User: Here are a 73-residue minibinder and its target, a flavin reductase-like domain-containing protein from a Candidatus Lokiarchaeota archaeon.

Target: MFSRNFIFLNTKMYCMKKEIKPFQLAEKSIKKNLILATKLDDKVNIMTLGWKTIGTLWSKPVWIVAVKPSRFTYDMINKSKDFTLHLFSKERSDVVDLSGMASGRNTDKIKELGLTLKKSNKVNTPLIEEAEISYECRIIHTAESGNNAEHRLYFGHILAAYAEEGLLN

Starting design: MLPVKFSKEDKIFFEKALEIHSEAIKEYLSGKKKIEPEEFRFYMGLEGVTIIMYVEDGEIKLKMEKNDDLSFN

Co-folded model of the target and the binder:
């Protein structure tokens, strides 16, 4: 009685992530589009994030993320205190494609992609269980990217980072 | 200095990212902060490329690597 039914009930077990140091897998994460999640009130939204930096600022590990005012995320992240970032495997390119092309104003991306939200440990915005790498970030500063650039920059102090165990071998 | 042609938007973001990270570079170079060399790496994800700033043998180095994906912006 421990065969196929246990496997289906065990879908949450593939989320065996281990906490990692903020920079431990940074080179992997920076080279791919990430999924930025934000929460305002009871609404969670995701978008595909291409432009970002990671490094030490003010003696803290910081993700800096760029968000255009045209994105639905912009309205939410300006009113929230935190965000989460997620790297998906290449087999889930559907997540990156839909989250980059569809507006959260018109589409429940989380439902359409079959994603599972999990309570984060350090911030209010939830984690996405299906991601290979996740980051919990508290917004500690914002800035404009420049006169000719339309993005606003959000400085996320990395409070926790996680990766699937298979990435650590 | 860089062998890849950047768009105007890439150049603006790159210059802003360097400005923002200058404080961390200054802290590392001054010796006032105990930042390990591997923690002093920062990465700038641009259109199709990532620029990596790091310290090697007491010198600040840059390298460029191709991204796995096209950037969404």
């Amino acid at each position: 009685m421990f065969s196929r039914n246990f496997i289906f009930l065990n879908t949450k077990m593939y989320c065996m992530k281990k906490e990692i140091k903020p920079f431990q897998l940074a080179e992997k994460s920076i080279k791919k589009n990430l999924i930025l999640a934000t929460k305002l009130d009871d609404k969670v939204n995701i978008m595909t994030l291409g432009w970002k930096t990671i490094g030490t600022l003010w003696s803290k590990p910081v993700w800096i993320v760029a968000v255009k005012p045209s994105r639905f995320t912009y309205d939410m992240i300006n009113k929230s205190k935190d965000f989460t970032l997620h790297l998906f495997s290449k087999e889930r390119s559907d997540v990156v494609d839909l989250s980059g092309m569809a507006s959260g104003r018109n589409t429940d991306k989380i439902k359409e992609l079959g994603l599972t939200l999990k309570k984060s440990n350090k911030v209010n915005t939830p984690l996405i269980e299906e991601a290979e790498i996740s980051y919990e970030c508290r917004i500690i500063h914002t800035a404009e990217s420049g006169n000719n650039a339309e993005h606003r920059l959000y400085f996320g102090h990395i409070l926790a980072a996680y990766a699937e165990e298979g990435l650590l071998n | 200095m860089l062998p890849v042609k950047f768009s105007k938007e890439d150049k603006i973001f790159f210059e802003k990212a360097l400005e923002i990270h200058s404080e961390a570079i200054k802290e590392y170079l001054s010796g006032k902060k105990k930042i390990e060399p591997e923690e002093f790496r920062f990465y700038m994800g641009l259109e199709g490329v990532t620029i990596i700033m790091y310290v090697e043998d007491g010198e600040i180095k840059l390298k460029m690597e191709k991204n796995d994906d096209l950037s969404f912006n």

How does the binder sit?

Model: Its first strand pairs with a target strand, binder Tyr43 and Gly45 making backbone hydrogen bonds with target Ile54 and Lys52. Its first helix lays Phe13 and Ile20 on a largely hydrophobic surface, and its tail runs past target Asn33 to Trp51. All structures and binding effects here come from computation, not measurement. Each mutant carries replacements in the binder and is compared with the template, the best design so far.

User: In the binder's loops, Glu47 grazes target Trp51, while Asn73 rests on it and hydrogen-bonds to its backbone. Is p.Glu47Pro/p.Asn73Tyr bad news for binding?

Model: No, the prediction is good news, and this becomes the template. Pro47 still grazes target Trp51, while Tyr73 lies against target Thr48, Gly100 and Met101. Binder Leu70 also settles on target Lys31 and Lys32, though some nearby contacts go. The ring may bury more surface, but neither replacement is tested alone.

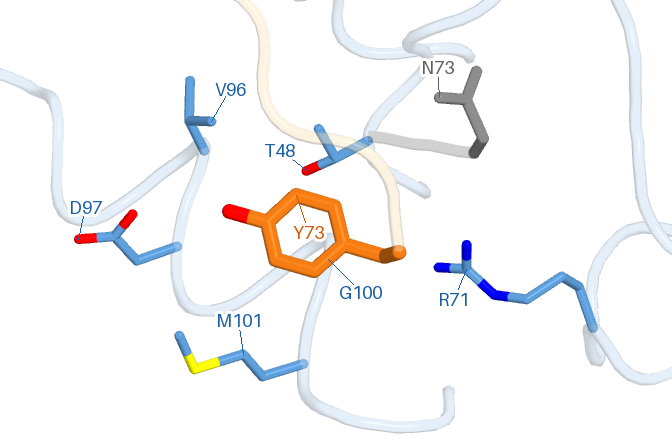
Replacement p.Asn73Tyr near target Thr48, Gly100 and Met101, with the old binder laid onto the new pose, the old side chain gray, the new orange and target residues blue. Throughout, dashed lines are the polar contacts of just the one model drawn; the text follows the consensus of the predictions, so the two can differ.

User: Binder Ser71, in the tail, has a backbone hydrogen bond to target Asn33. Should p.Ser71Val be considered a gain-of-binding mutant?

Model: No, predicted binding is about neutral, so the template stays. Valine keeps that bond, which presumably needs no particular side chain.

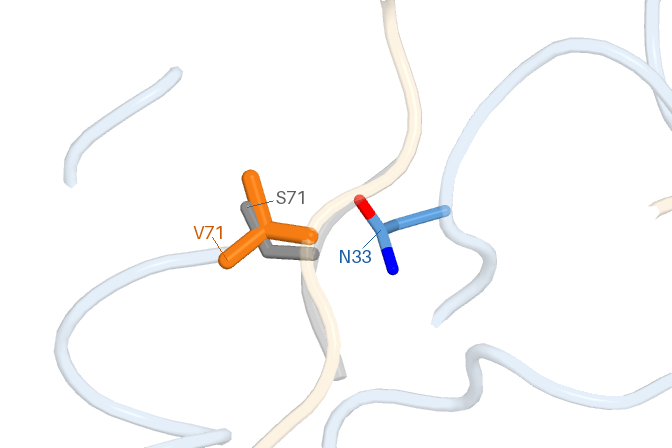
Replacement p.Ser71Val beside target Asn33.

User: Binder Ile12 and Lys16 touch target Ser145 and Leu153 respectively, binder Gly45 pairs with target Lys52, and binder Phe72 covers target Gly50 and Trp51. Would swapping the template for p.Ile12Leu/p.Lys16Gly/p.Gly45Arg/p.Phe72Tyr improve our hit?

Model: No, it is a large predicted setback, with no reliable placement on the target. Arginine may crowd the paired strands and glycine may destabilize the helix, but their effects cannot be separated from the rest.

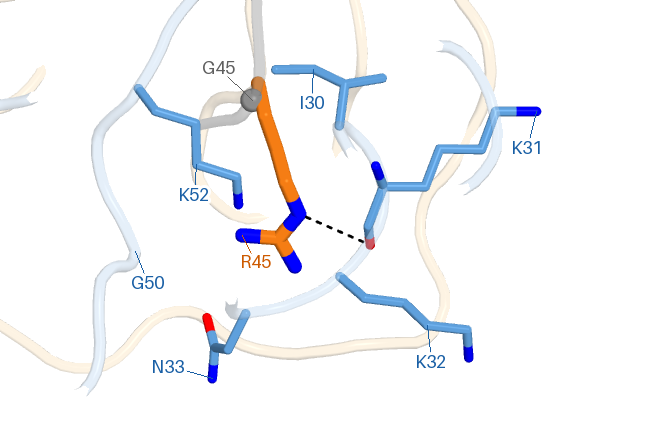
Replacement p.Gly45Arg near target Ile30, Gly50 and Lys52.

User: Binder Arg41, in a loop, only skims target Ile54 and Gly55. Is p.Arg41Tyr a weaker or stronger partner?

Model: Weaker, the prediction suggests. Tyrosine skims the same residues plus target Thr56, so the contacts do not explain the loss.

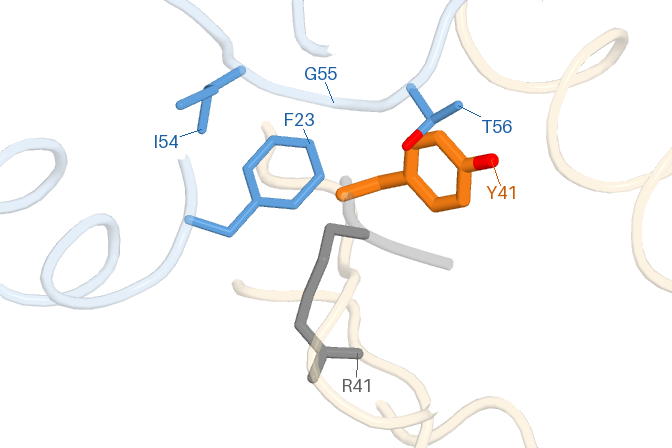
Replacement p.Arg41Tyr near target Ile54, Gly55 and Thr56.

User: Binder Lys16 leans on target Leu153, and binder Tyr73 on target Thr48, Gly100 and Met101. Does p.Lys16Met/p.Tyr73Asn reduce binding?

Model: Yes, it reduces computed binding. Met16 keeps target Leu153 and adds Ser145, but Asn73 makes only glancing contacts, and binder Phe72 leaves target Gly50. Lost tail packing may outweigh the tail's new hydrogen bonds to target Asn33, though the methionine could share the blame.

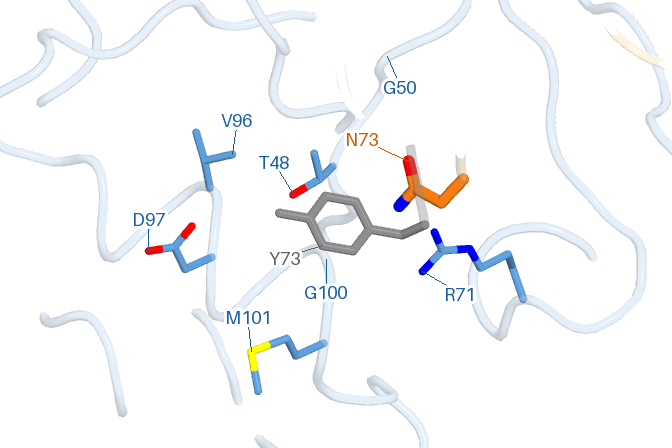
Replacement p.Tyr73Asn near target Thr48, Gly100 and Met101.

User: On the binder's first strand, Phe42 brushes target Ile54 and Gly55, and Met44 rests on target Thr53. Binder Pro47 grazes target Trp51, and binder Phe72 covers target Gly50 and Trp51. If p.Phe42Ile/p.Met44Arg/p.Pro47Val/p.Phe72Tyr were made, would it lose grip?

Model: Yes, its modelled grip would loosen greatly, leaving no dependable bound arrangement. Burying arginine's charge could be costly, as could the hydroxyl added at position 72, but neither is isolated.

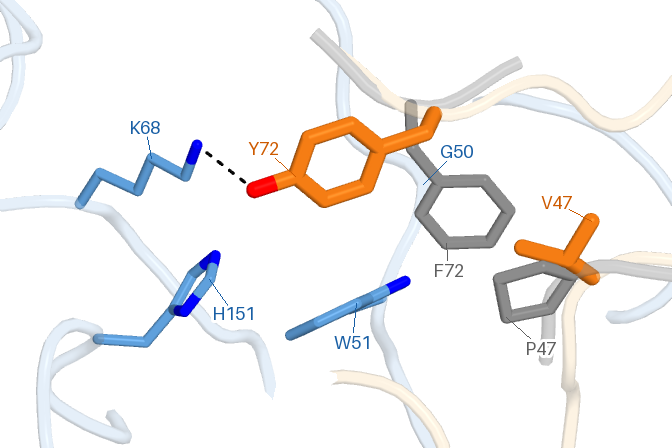
Replacements p.Phe72Tyr/p.Pro47Val near target Gly50, Trp51, Lys68 and His151.

User: His21, on the binder's helix, now only lightly touches target Thr53, Ile54, Gly55, Leu57 and Ile64. Is p.His21Tyr bad news for binding?

Model: No, it is predicted to be neither good nor bad. Tyr21 hydrogen-bonds to target Thr53 and fits more closely against that patch, but binder Tyr43 loses its backbone bond to the same threonine. The changes may cancel.

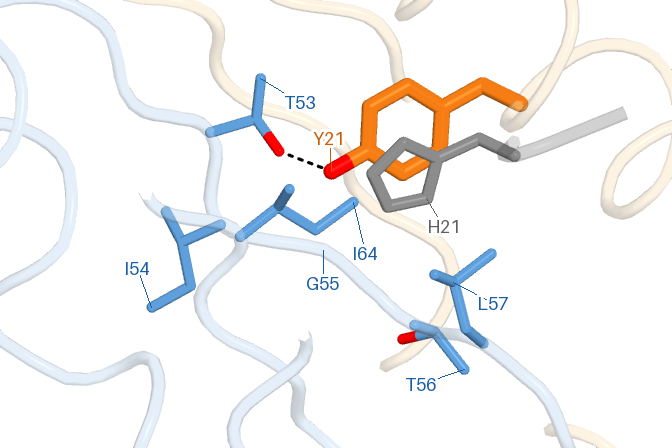
Replacement p.His21Tyr near target Thr53, Gly55, Leu57 and Ile64.

User: Binder loop residues Lys33, Phe40 and Pro47 just reach target Ser59, Thr56 and Trp51 respectively. Binder Tyr43 nestles against target Ala26, Glu27, Ile30 and Ile54. Should p.Lys33Glu/p.Phe40Gln/p.Tyr43Leu/p.Pro47Ile count as a gain-of-binding mutant?

Model: No, it loses predicted binding heavily, and its position on the target becomes uncertain. Leucine may be too small to substitute for the ring at 43, though the other replacements could also matter.

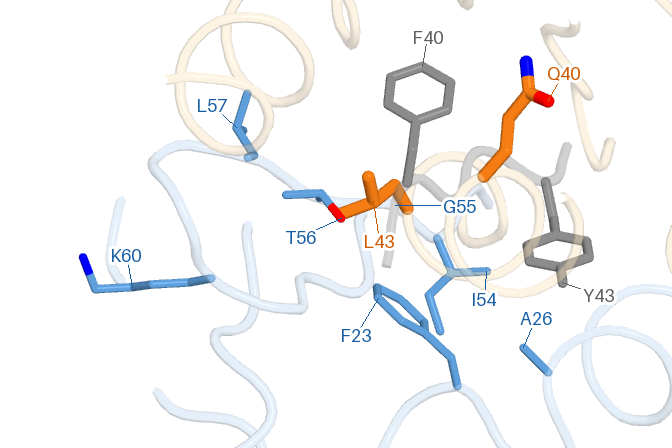
Replacements p.Tyr43Leu/p.Phe40Gln, with the mutant laid onto the template's pose, near target Ala26, Ile54 and Thr56.

User: Binder Ser71 still has its backbone bond to target Asn33. Would swapping the template for p.Ser71Ile improve our hit?

Model: No, it is computed to be a lateral change. Isoleucine keeps the bond, as valine does, again suggesting that the backbone does the work.

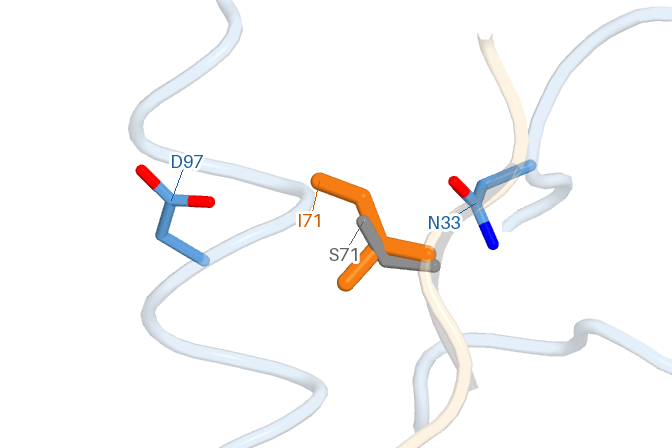
Replacement p.Ser71Ile near target Asn33 and Asp97.

User: Binder Tyr43 spans target Ala26, Glu27 and Ile30 on a helix and Ile54 on a strand. Is p.Tyr43Trp a weaker or stronger partner?

Model: Apparently neither, by prediction. Tryptophan keeps the packing and backbone bonds and also reaches target Phe23, without clear benefit. Either large aromatic seems to suit this site.

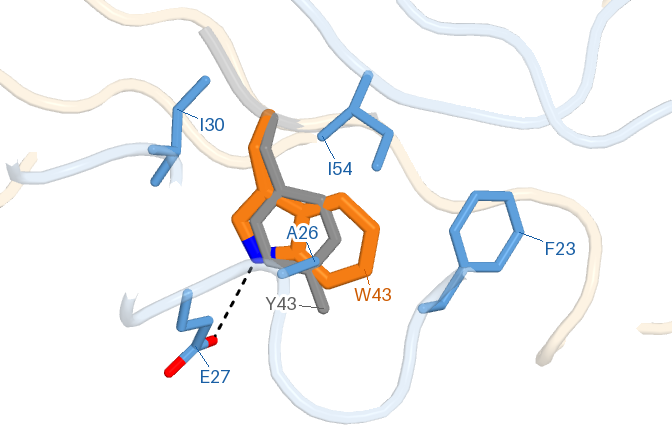
Replacement p.Tyr43Trp among target Phe23, Ala26, Glu27, Ile30 and Ile54.

User: Binder Ile20 sits on target Leu57, Ile64 and Phe155, while Lys63, on the binder's third strand, has no steady contact. Binder Gly45 pairs with target Lys52, and binder Phe72 meets target Gly50 and Trp51. Does p.Ile20Val/p.Gly45Arg/p.Lys63Met/p.Phe72Tyr reduce binding?

Model: Yes, it sharply reduces predicted binding, and no trustworthy complex emerges. The replacements at 45 and 72 recur from earlier heavy losses, making both suspects, while valine may underfill the hydrophobic patch.

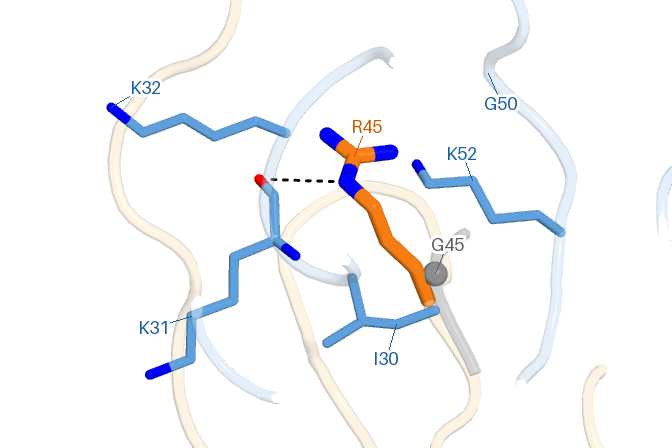
Replacement p.Gly45Arg near target Ile30, Lys31 and Lys52.

User: Binder Met44 rests on target Thr53, and Ile52, on the binder's second strand, grazes target Glu27. Binder Gly45 and Ser71 make backbone bonds to target Lys52 and Asn33. If p.Met44Ile/p.Gly45Ala/p.Ile52Thr/p.Ser71Val were made, would it lose grip?

Model: No, its modelled grip would tighten greatly, and it becomes the template. Ala45 keeps the strand pairing and adds packing against target Ile30 and Lys52, while binder Thr50 regains target Ile30. Binder Ile44 and Val71 preserve the old contacts, and Thr52 makes no steady one. Alanine's methyl plausibly fills a gap too small for arginine, and isoleucine and threonine generally favor strands, but no replacement earns the credit alone.

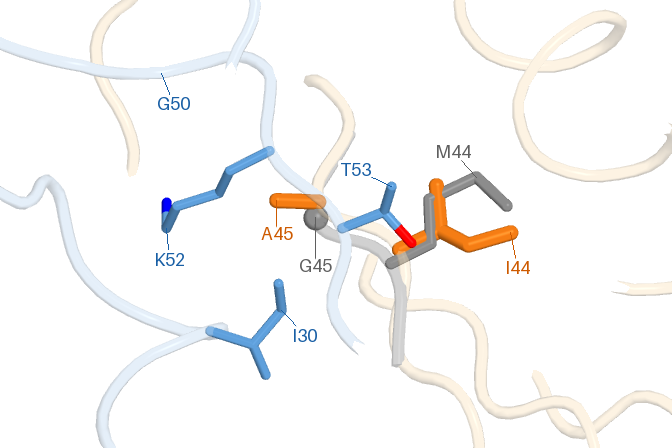
Replacements p.Gly45Ala/p.Met44Ile near target Ile30, Lys52 and Thr53.

User: Tyr28, on the binder's helix, has no steady contact. Binder Leu70 lies along target Lys31, Lys32 and Asn33, with binder Val71 bonded to the last. Binder Tyr73 covers target Thr48, Gly100 and Met101 and has a backbone bond to target Lys68. Is p.Tyr28Asn/p.Leu70His/p.Val71Ser/p.Tyr73Asn bad news for binding?

Model: No, the prediction is neither good nor bad, so the template stays. Asn28 and His70 only brush target Thr56 and Asn33, and Ser71 loses steady contact. However, Asn73 nestles against target Gly50 and Trp51 and hydrogen-bonds to their backbones. This alternative seating of the tail may offset the lost packing.

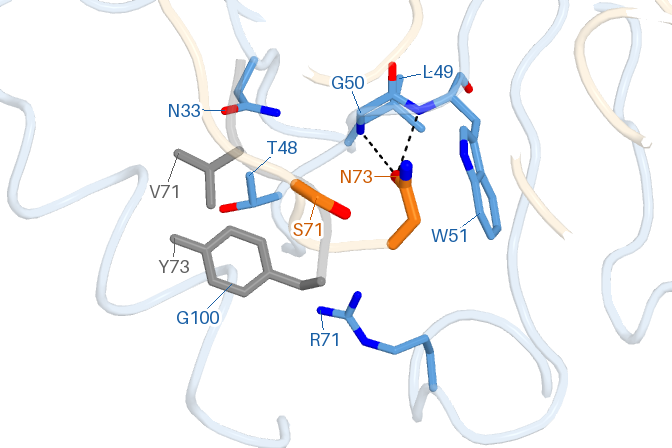
Replacements p.Tyr73Asn/p.Val71Ser near target Asn33, Gly50 and Trp51.

User: Binder Ile12 touches target Ser145 and Glu150, and binder Phe13 sits among target Trp51, Lys52, Thr53, Ala66 and Leu153. Binder Arg41 skims target Ile54 and Gly55, and binder Tyr73 holds its patch around target Gly100. Should p.Ile12His/p.Phe13Val/p.Arg41Val/p.Tyr73Thr be considered a gain-of-binding mutant?

Model: No, it loses a great deal of computed binding. His12 meets target Ser145, Gly146 and Ala149, Val41 stays peripheral, and Thr73 packs less but bonds to target Arg71. Val13 keeps no steady contact, so the vacated aromatic site is a likely, though unproven, cause.

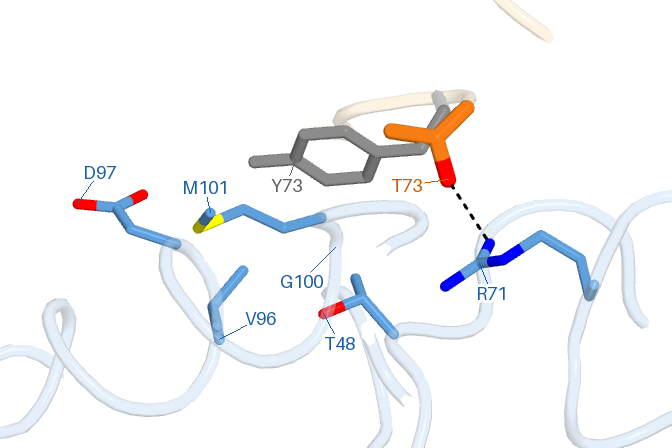
Replacement p.Tyr73Thr near target Thr48, Arg71, Gly100 and Met101.

User: Ala24, on the binder's helix, scarcely reaches target Thr56 and Leu57. Would swapping the template for p.Ala24Asn improve our hit?

Model: Yes, it is a predicted improvement and becomes the template. Asn24 hydrogen-bonds to the backbone of target Thr56, so the longer, polar side chain probably helps fasten the helix to that strand. Binder Glu39 takes over from Phe42 against that threonine, and binder Lys63 gains a salt bridge with target Glu27.

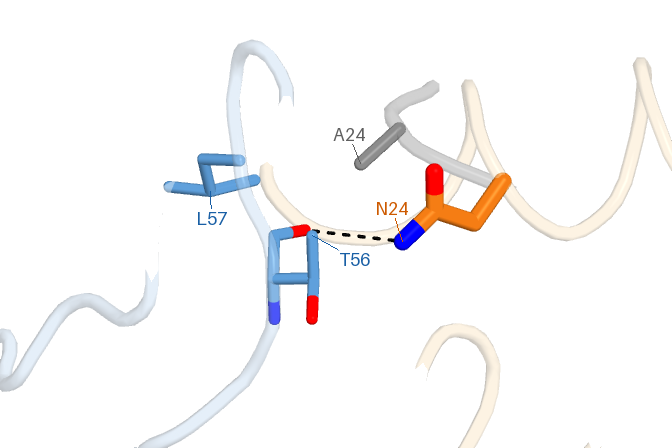
Replacement p.Ala24Asn beside target Thr56 and Leu57.

User: Binder Phe13 fills its site by target Trp51 and Leu153, and binder Phe42 brushes target Ile54 and Gly55. Binder Leu70 lies along target Lys31 to Asn33, and binder Tyr73 on target Thr48, Gly100 and Met101. Is p.Phe13Arg/p.Phe42Tyr/p.Leu70Arg/p.Tyr73Ser a weaker or stronger partner?

Model: Far weaker, the prediction suggests, with no convincing bound structure. Putting charges at two hydrophobic positions while removing the terminal ring probably sacrifices too much packing.

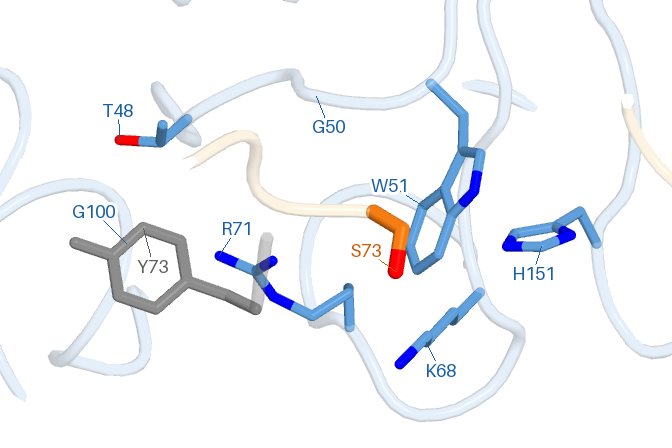
Replacement p.Tyr73Ser, with the mutant laid onto the template's pose, near target Thr48, Trp51 and Gly100.

User: Which design is best overall?

Model: The one carrying p.Ala24Asn/p.Met44Ile/p.Gly45Ala/p.Glu47Pro/p.Ile52Thr/p.Ser71Val/p.Asn73Tyr. It is predicted to bind far better than the start, with a confidently modelled interface.

Final design: MLPVKFSKEDKIFFEKALEIHSENIKEYLSGKKKIEPEEFRFYIALPGVTITMYVEDGEIKLKMEKNDDLVFY

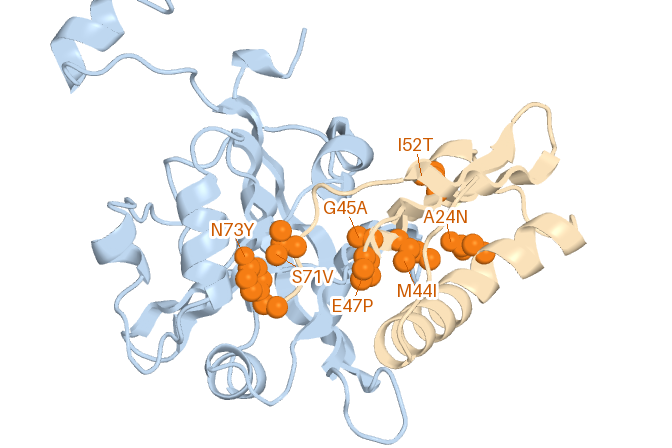
The whole final complex, with the target pale blue, the binder pale orange and side chains that differ from the start as orange spheres.

User: What does this target want from a binder?

Model: The predictions favor a binder strand paired with target Lys52 to Ile54, carrying a large aromatic at 43 and a small alanine at 45, both against target Ile30. On the binder's helix, they favor hydrophobic Phe13 and Ile20 for packing, with Asn24 bonding to the target backbone. The favored tail packs through Leu70, Phe72 and Tyr73, although asparagine at 73 is tolerated in one combination, and position 71 accepts serine, valine or isoleucine.

They disfavor tyrosine at binder position 41. They also caution against arginine at 13, 44, 45 or 70, smaller side chains at 13 or 43, and tyrosine at 72, though these warnings all come from mutants with several replacements. Extra contacts alone, as at 21 and 43, do not ensure better predicted binding.